# Minibinder changes against a Marinimicrobium LEA type 2 family protein

The target is an LEA type 2 family protein from Marinimicrobium.

Target sequence: MIQRLRAFALIVLALTTLAGCQSWYNLKEPSVQVTGLRLLPSQGFQQRIAVDLNILNPNDRDLSLRGISYSIDINNIKLLEGASRQVPVLKAYEQTAVTLEVTAGLVEAVRIAEQVMRNGLGQGVDYRLEARLDFTRFLPDMTVIEEGRVPLTR

Starting binder: DEEKIRRVLERFKEFLEERGKDEAAREIEELIESGEVKTVKDALRKALEISEKAGLEREGLEFLFEMVAQ

Computed backbone of the complex, before any changes:
Amino acid sequence: MIQRLRAFALIVLALTTLAGCQSWYNLKEPSVQVTGLRLLPSQGFQQRIAVDLNILNPNDRDLSLRGISYSIDINNIKLLEGASRQVPVLKAYEQTAVTLEVTAGLVEAVRIAEQVMRNGLGQGVDYRLEARLDFTRFLPDMTVIEEGRVPLTR
Amino acid sequence: DEEKIRRVLERFKEFLEERGKDEAAREIEELIESGEVKTVKDALRKALEISEKAGLEREGLEFLFEMVAQ
Repeated sequence: MIQRLRAFALIVLALTTLAGCQSWYNLKEPSVQVTGLRLLPSQGFQQRIAVDLNILNPNDRDLSLRGISYSIDINNIKLLEGASRQVPVLKAYEQTAVTLEVTAGLVEAVRIAEQVMRNGLGQGVDYRLEARLDFTRFLPDMTVIEEGRVPLTR
Repeated sequence: DEEKIRRVLERFKEFLEERGKDEAAREIEELIESGEVKTVKDALRKALEISEKAGLEREGLEFLFEMVAQ
């Protein structure tokens, strides 16, 4: 009887670990939407830009991130890459607001401004965000690419 | 692009005048009158360089983005 109880306990433990692995295979990619690009006060000789995101978690479980690594192109001009470790838990089935920061130096600033003036003020800017989501709990990283057009605001 | 170049340089001239940088503003005016600047990109670059020489590099960069932001 004790041997059968130990075997049952080992089978139950194995089944619970397999269920955890199965959740890995079923992880759906979060949806990332850029909702705005906002000017922040300069720091040193670089212009800071806030990248406002909504991240939709389409999964039935909360997702915790160790961080997000990201790069953004504005009007096809690549800005400096960034990383953030202060990302809220992405709650199941919810959108979570996240703000990232990037910087533009003089070269990028001139190129972006020239293109905005060529296209016309008030037309917004094109963006391409590439974000690598670094999950906790032994989950694989995911890379999300989001493109669109938004205003560059104060 | 000639009209855009003039507009950019005039805005930077005003920016510099508002901050008491009359010598730098005259440098901008000379660029306008000479017609030596041929692209919007070069106009922006020269205006930022003149602003830097006047001690306003950070403020010039912020002004540039403020011109194009909404």

All structures here are predicted, and every binding outcome is computed from them rather than measured.

## Trial 1

If the binder undergoes L44D and E66K, its complex with the target is predicted to form far less readily. No reliable pose emerges. In the starting design, which remains the incumbent, L44 in helix 3 rests against target V110, A113 and E114, while E66 in helix 4 forms a salt bridge with target R154. Either change could be responsible, since one puts an acid on a largely nonpolar patch and the other sets a positive charge against arginine.

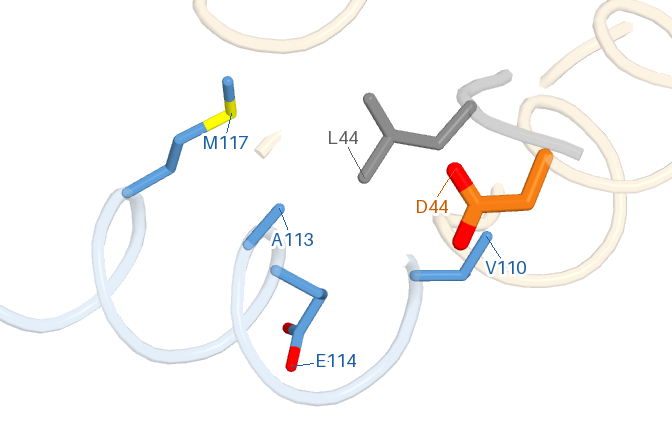
Binder L44D laid onto the earlier pose near target V110, A113 and E114, with the old side chain gray, the new one orange and target residues blue. In every panel, a dashed line is a polar contact in that particular model; only those that persist from model to model count as bonds in the text.

## Trial 2

Once K41R and L61Q are introduced, the predicted interaction weakens, and the binder's placement becomes uncertain. Binder K41 only grazes target V110 and E114, whereas L61 in helix 4 lies against target Q46 and Q47. Losing leucine's nonpolar surface seems the likelier cost, though neither change is tested alone.

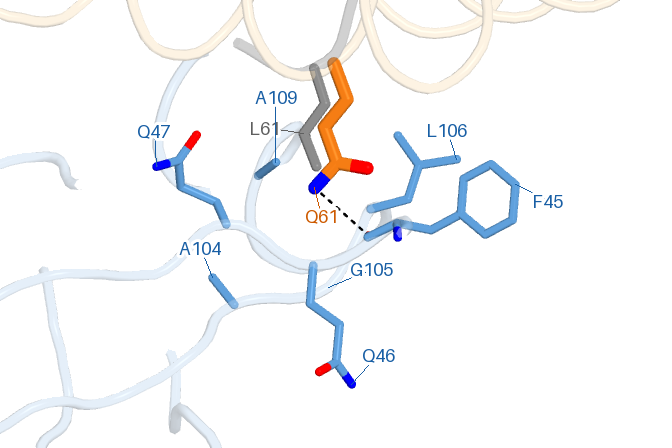
Binder L61Q beside target F45, Q46 and Q47.

## Trial 3

Consider K41N, E57F, F65L and E66M, which together worsen predicted binding sharply and leave no dependable pose. The incumbent's E57 touches target F45, and its F65 sits among target L39, Q47, A104, A109 and L152. Leucine may underfill that site, and methionine at 66 cannot form the salt bridge with target R154.

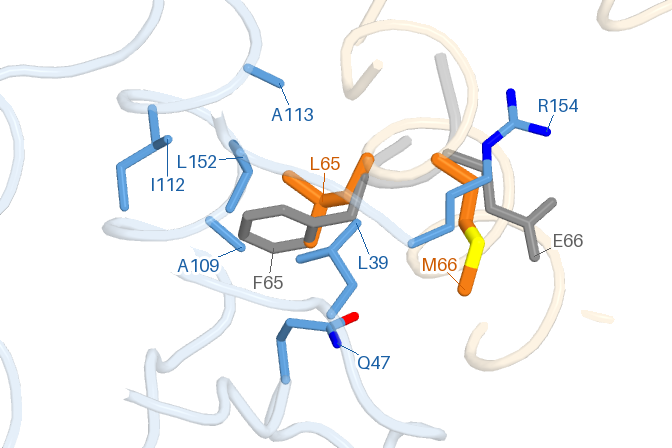
Binder F65L and E66M near target L39, Q47, A109 and R154.

## Trial 4

When it comes to R58S and E66D, predicted binding gets much better, and this design becomes the incumbent. In helix 4, R58 simply leans on target S42. Its replacement, S58, hydrogen-bonds to S42 through its own backbone and also bonds to the backbone of target G44. D66 keeps the salt bridge with target R154.

Elsewhere, binder E52 reaches target F45, V68 reaches target L121, and the backbone of E62 bonds to target R154. Shorter side chains may let the helix settle against the target's loops, but the credit belongs to the pair.

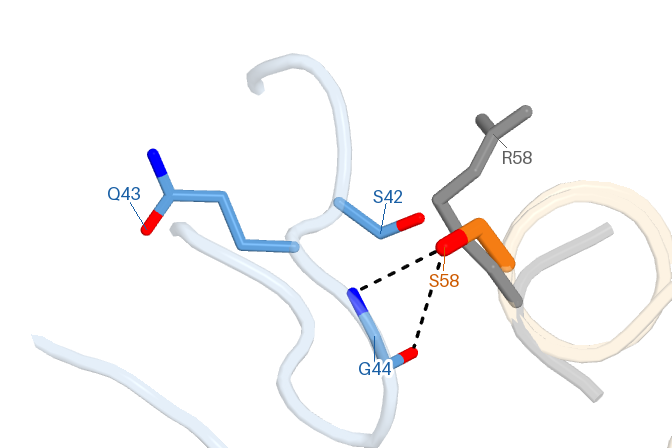
Binder R58S beside target S42, Q43 and G44.

## Trial 5

Under K41W, E52M, F65H and Q70M, the modelled interface becomes far weaker, with no trustworthy pose. In the incumbent, K41 touches target V110 and E52 touches target F45. The terminal Q70 hydrogen-bonds to the backbone of target G122, a bond methionine's side chain cannot make. Histidine also brings polarity into the largely hydrophobic site of binder F65, so several explanations remain open.

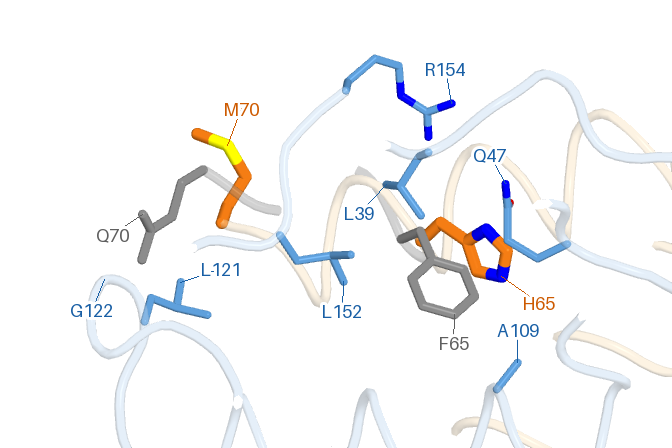
Binder F65H and Q70M laid onto the earlier pose near target L39, Q47, G122 and L152.

## Trial 6

If the binder undergoes V40N and L44Y, the complex is expected to form far less readily, and it cannot be placed with confidence. Both positions face the target's helix, V40 against E114 and L44 against V110 and E114. Tyrosine may be too bulky between the helices, while asparagine makes a nonpolar side chain polar.

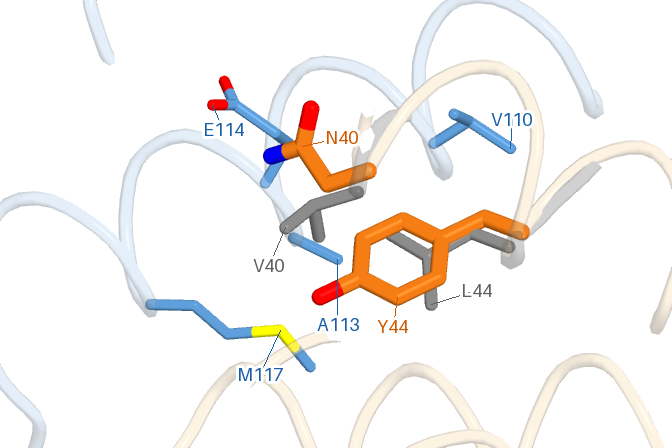
Binder L44Y and V40N laid onto the earlier pose near target V110, E114 and M117.

## Trial 7

Once F65Y is introduced, the predicted interaction weakens greatly and no convincing pose remains. The incumbent's phenylalanine nestles among target L39, Q47, A109 and L152. Since the only difference is an added hydroxyl, the site probably lacks room or a hydrogen-bond partner for it. Together with the leucine and histidine variants, this suggests a need for a nonpolar ring of just this size.

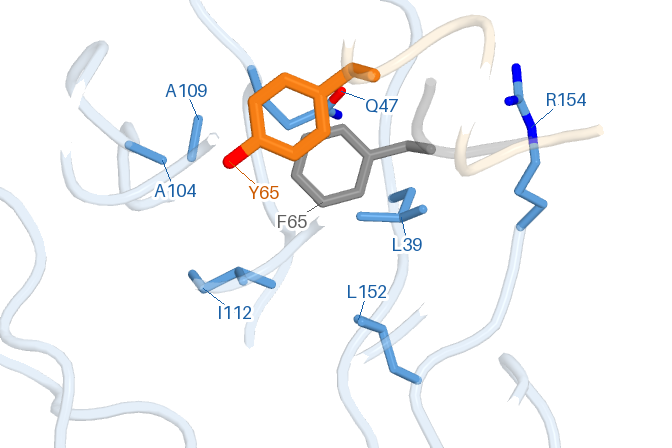
Binder F65Y among target L39, Q47, A109 and L152.

## Trial 8

Consider L44Y, E52I, S58Y and D66W, which greatly worsen predicted binding and yield no reliable pose. Large rings replace the leucine against target V110, the serine bonded to target S42 and G44, and the aspartate paired with target R154. Isoleucine alters the side chain facing target F45. Crowding and the loss of polar bonds are both plausible causes.

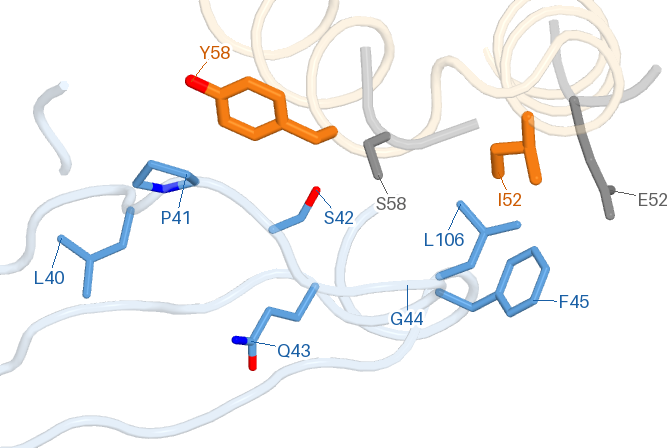
Binder S58Y and E52I near target S42, G44 and F45.

## Trial 9

With V40Q and Q70I, predicted binding gets worse. Where binder V40 rests on target E114, glutamine only skims E114 and M117. Binder I70 keeps the backbone-to-backbone bond with target L152, but gives up the hydrogen bond to target G122 and the contact with P151. Binder V8 in helix 1 also leaves target M117, so the cost may be spread across these sites.

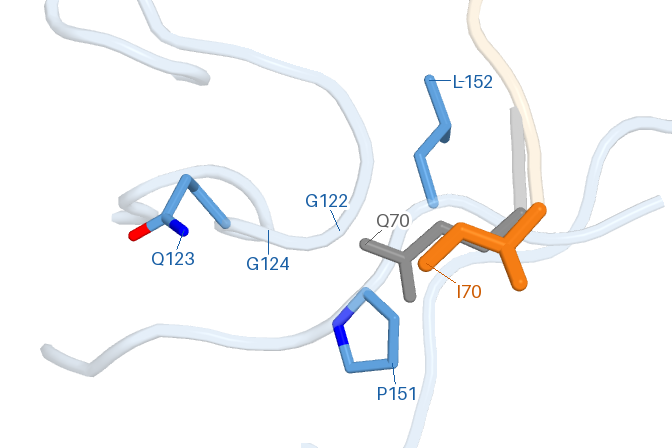
Binder Q70I near target G122, P151 and L152.

## Trial 10

Under E52L, the predicted interface becomes weaker. Leucine in helix 3 keeps the contact with target F45 and adds target L106, while binder F65 gains target I112. However, binder K41 and L44 lose target V110, and binder L48 loses L106. The new hydrophobic contact may come at the price of shifting the rest of helix 3 away from its partners.

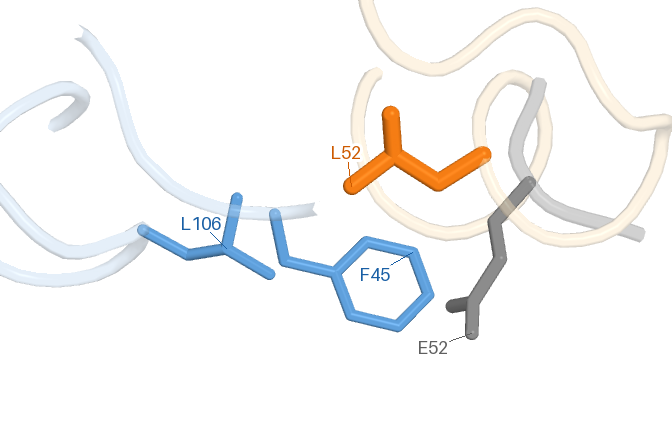
Binder E52L beside target F45 and L106.

## Trial 11

If the binder undergoes E57R, L61F, F65L and A69L, the complex is predicted to form far less readily, with no credible pose. All lie in helix 4. The incumbent's E57 and L61 cover the target's G44 to Q47 stretch, while A69 barely reaches target L39 and L152. Removing the F65 ring is a likely contributor, although larger residues at 57 and 61 could also crowd the target's loop.

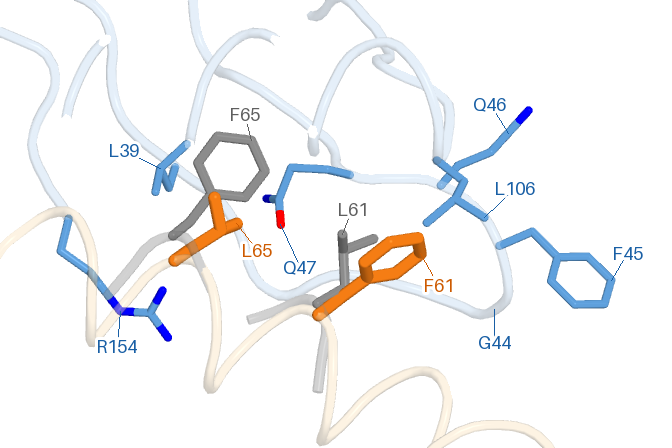
Binder L61F and F65L near target L39, F45, Q46 and Q47.

## Trial 12

Once R45K and F65Y are introduced, the modelled interaction weakens severely, and the pose is again uncertain. Binder R45 has only a glancing contact with target V110, and lysine preserves its charge. F65Y alone produces a large predicted loss in trial 7, so this result says little about position 45.

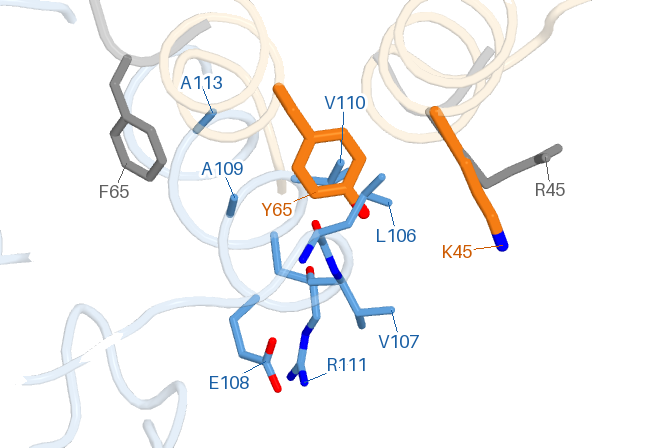
Binder F65Y and R45K laid onto the earlier pose near target L106, A109 and V110.

## Trial 13

Consider E62D, which improves predicted binding and gives a new incumbent. Aspartate keeps the hydrogen bonds to the side chain and backbone of target S42, along with the bond from its own backbone to target R154. It no longer packs against S42, but binder L61 now does. Binder L48 also gains target F45, while L64 loses target A109. The shorter acid probably holds the same bonds while letting the target's loop sit closer.

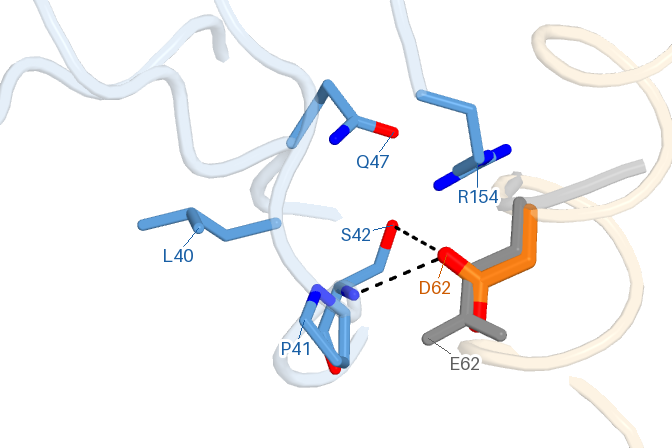
Binder E62D near target S42, Q47 and R154.

## Trial 14

As for E49L, E57V, L64M and V68T, predicted binding gets worse. Binder positions 49 and 57 keep much the same relationship to target F45, and M64 extends from target A113 to A109 and V110. T68 loses target L121 and puts a hydroxyl beside A113, V116 and M117.

Binder F65 gains some packing, but V8 leaves target M117, L48 leaves target F45, and Q70 loses its backbone bond with target L152. These losses may outweigh the gains, though none can be traced to a single change.

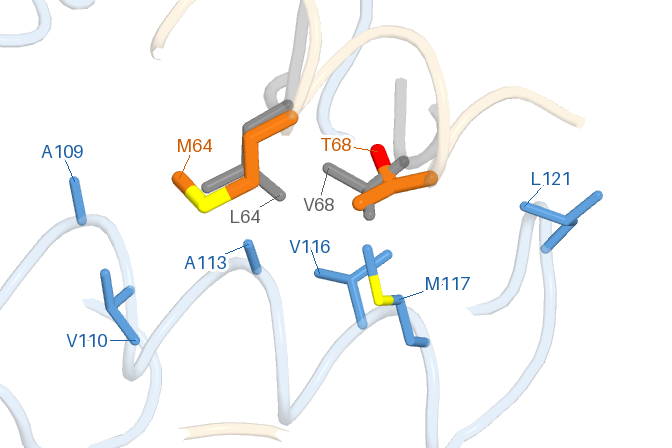
Binder V68T and L64M against target A109, V110, A113, V116 and M117.

## Trial 15

Under K41E, R45M, E57A and A69L, the predicted interface becomes stronger, and this design takes over as the incumbent. Binder M45 packs against target L106 and V110, where arginine barely reaches V110. L69 expands alanine's contact with target T153 to include L39, L121 and L152. A57 still meets target G44 and F45, and E41 keeps its packing despite lying near the like charge of target E114.

Binder F65 trades target L152 for I112 and A113. Wider hydrophobic coverage at 45 and 69 is a reasonable explanation for the gain, but neither is isolated. A69L also appears in trial 11, where the accompanying changes may mask any benefit.

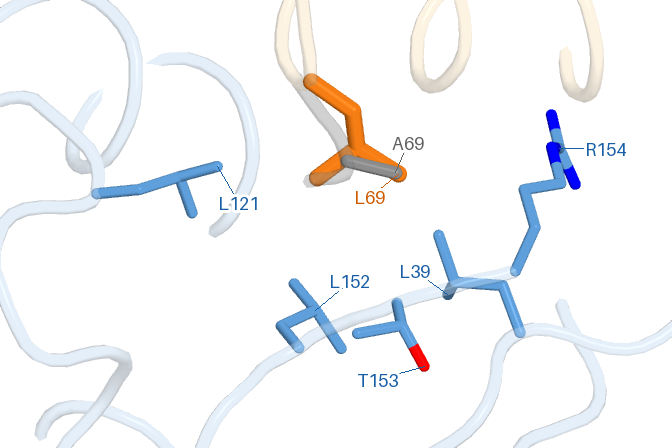
Binder A69L among target L39, L121, L152 and T153.

## Trial 16

If the binder undergoes V40P, L44I, E52D and V68A, the complex is predicted to form about as readily, so the incumbent stays. Binder P40 and A68 both lose target M117, as does V8, but I44 picks it up while keeping target V110 and E114. D52 still touches target F45. Isoleucine may compensate for the smaller residues nearby, and the group as a whole appears tolerated.

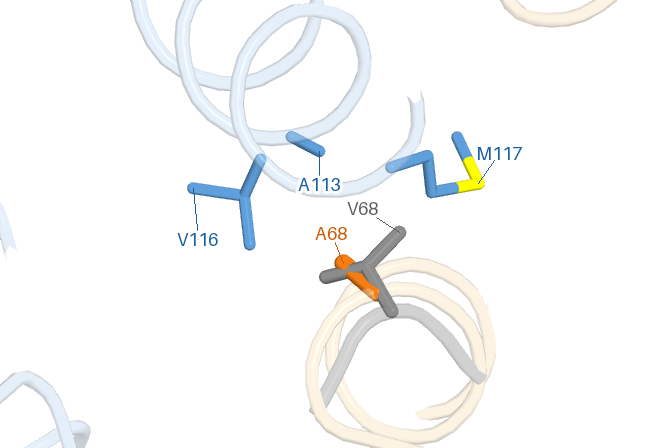
Binder V68A beside target A113, V116 and M117.

## Trial 17

Once V40L, M45L, L61A and D66Y are introduced, the predicted interaction weakens greatly. Binder L40 and L45 keep their predecessors' contacts, L45 adds target V107, and E41 gains a salt bridge with target R111. However, A61 scarcely reaches target S42, F45 and Q47, and Y66 lies against target R154 without a salt bridge. The backbone bonds from binder S58 to target S42 and from D62 to target R154 also disappear. A loosened helix 4 probably outweighs the gains along helix 3.

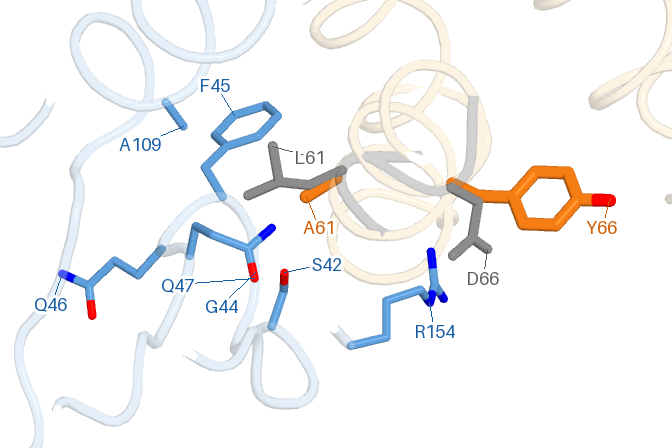
Binder L61A and D66Y near target S42, F45, Q47 and R154.

## What the predictions favor

The best design comes from trial 15 and carries K41E, R45M, E57A, R58S, E62D, E66D and A69L. It has a confidently modelled interface and is predicted to bind far better than the start.

Final binder: DEEKIRRVLERFKEFLEERGKDEAAREIEELIESGEVKTVEDALMKALEISEKAGLASEGLDFLFDMVLQ

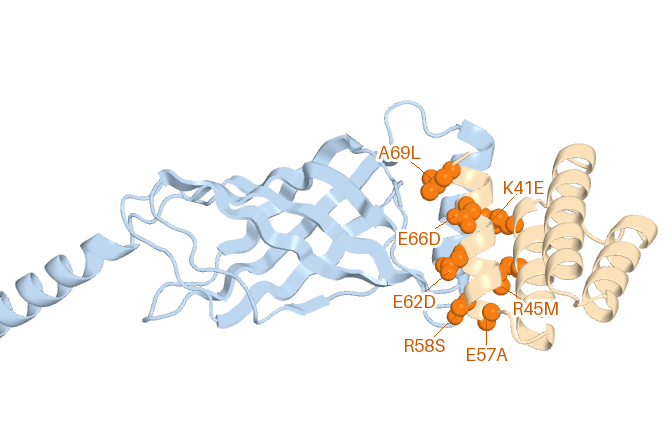
The final complex, with the target pale blue, the binder pale orange and side chains that differ from the start shown as orange spheres.

The predictions favor a binder whose helix 4 combines hydrophobic packing with short polar side chains. Its clearest requirement is F65, set among target L39, Q47, A109, I112 and A113. L61 covers target S42, F45 and Q47, and L69 reaches target L39, L121 and L152. Binder S58 and D62 hydrogen-bond to the target's S42 loop, while D66 pairs with target R154. Of these three, only D62 shows its benefit in isolation.

Along the target's helix from L106 to M117, the models favor aliphatic side chains of moderate size: leucine or isoleucine at binder position 44, M45, L48, L64, and valine or possibly alanine at 68. An acid suits binder position 52, where leucine alone lowers predicted binding.

The firmest thing to avoid is replacing binder F65, even with tyrosine. On the evidence of combined changes, the predictions also disfavor losing the acid at 66, replacing L61, placing aspartate or tyrosine at 44, and putting a bulky ring at 58.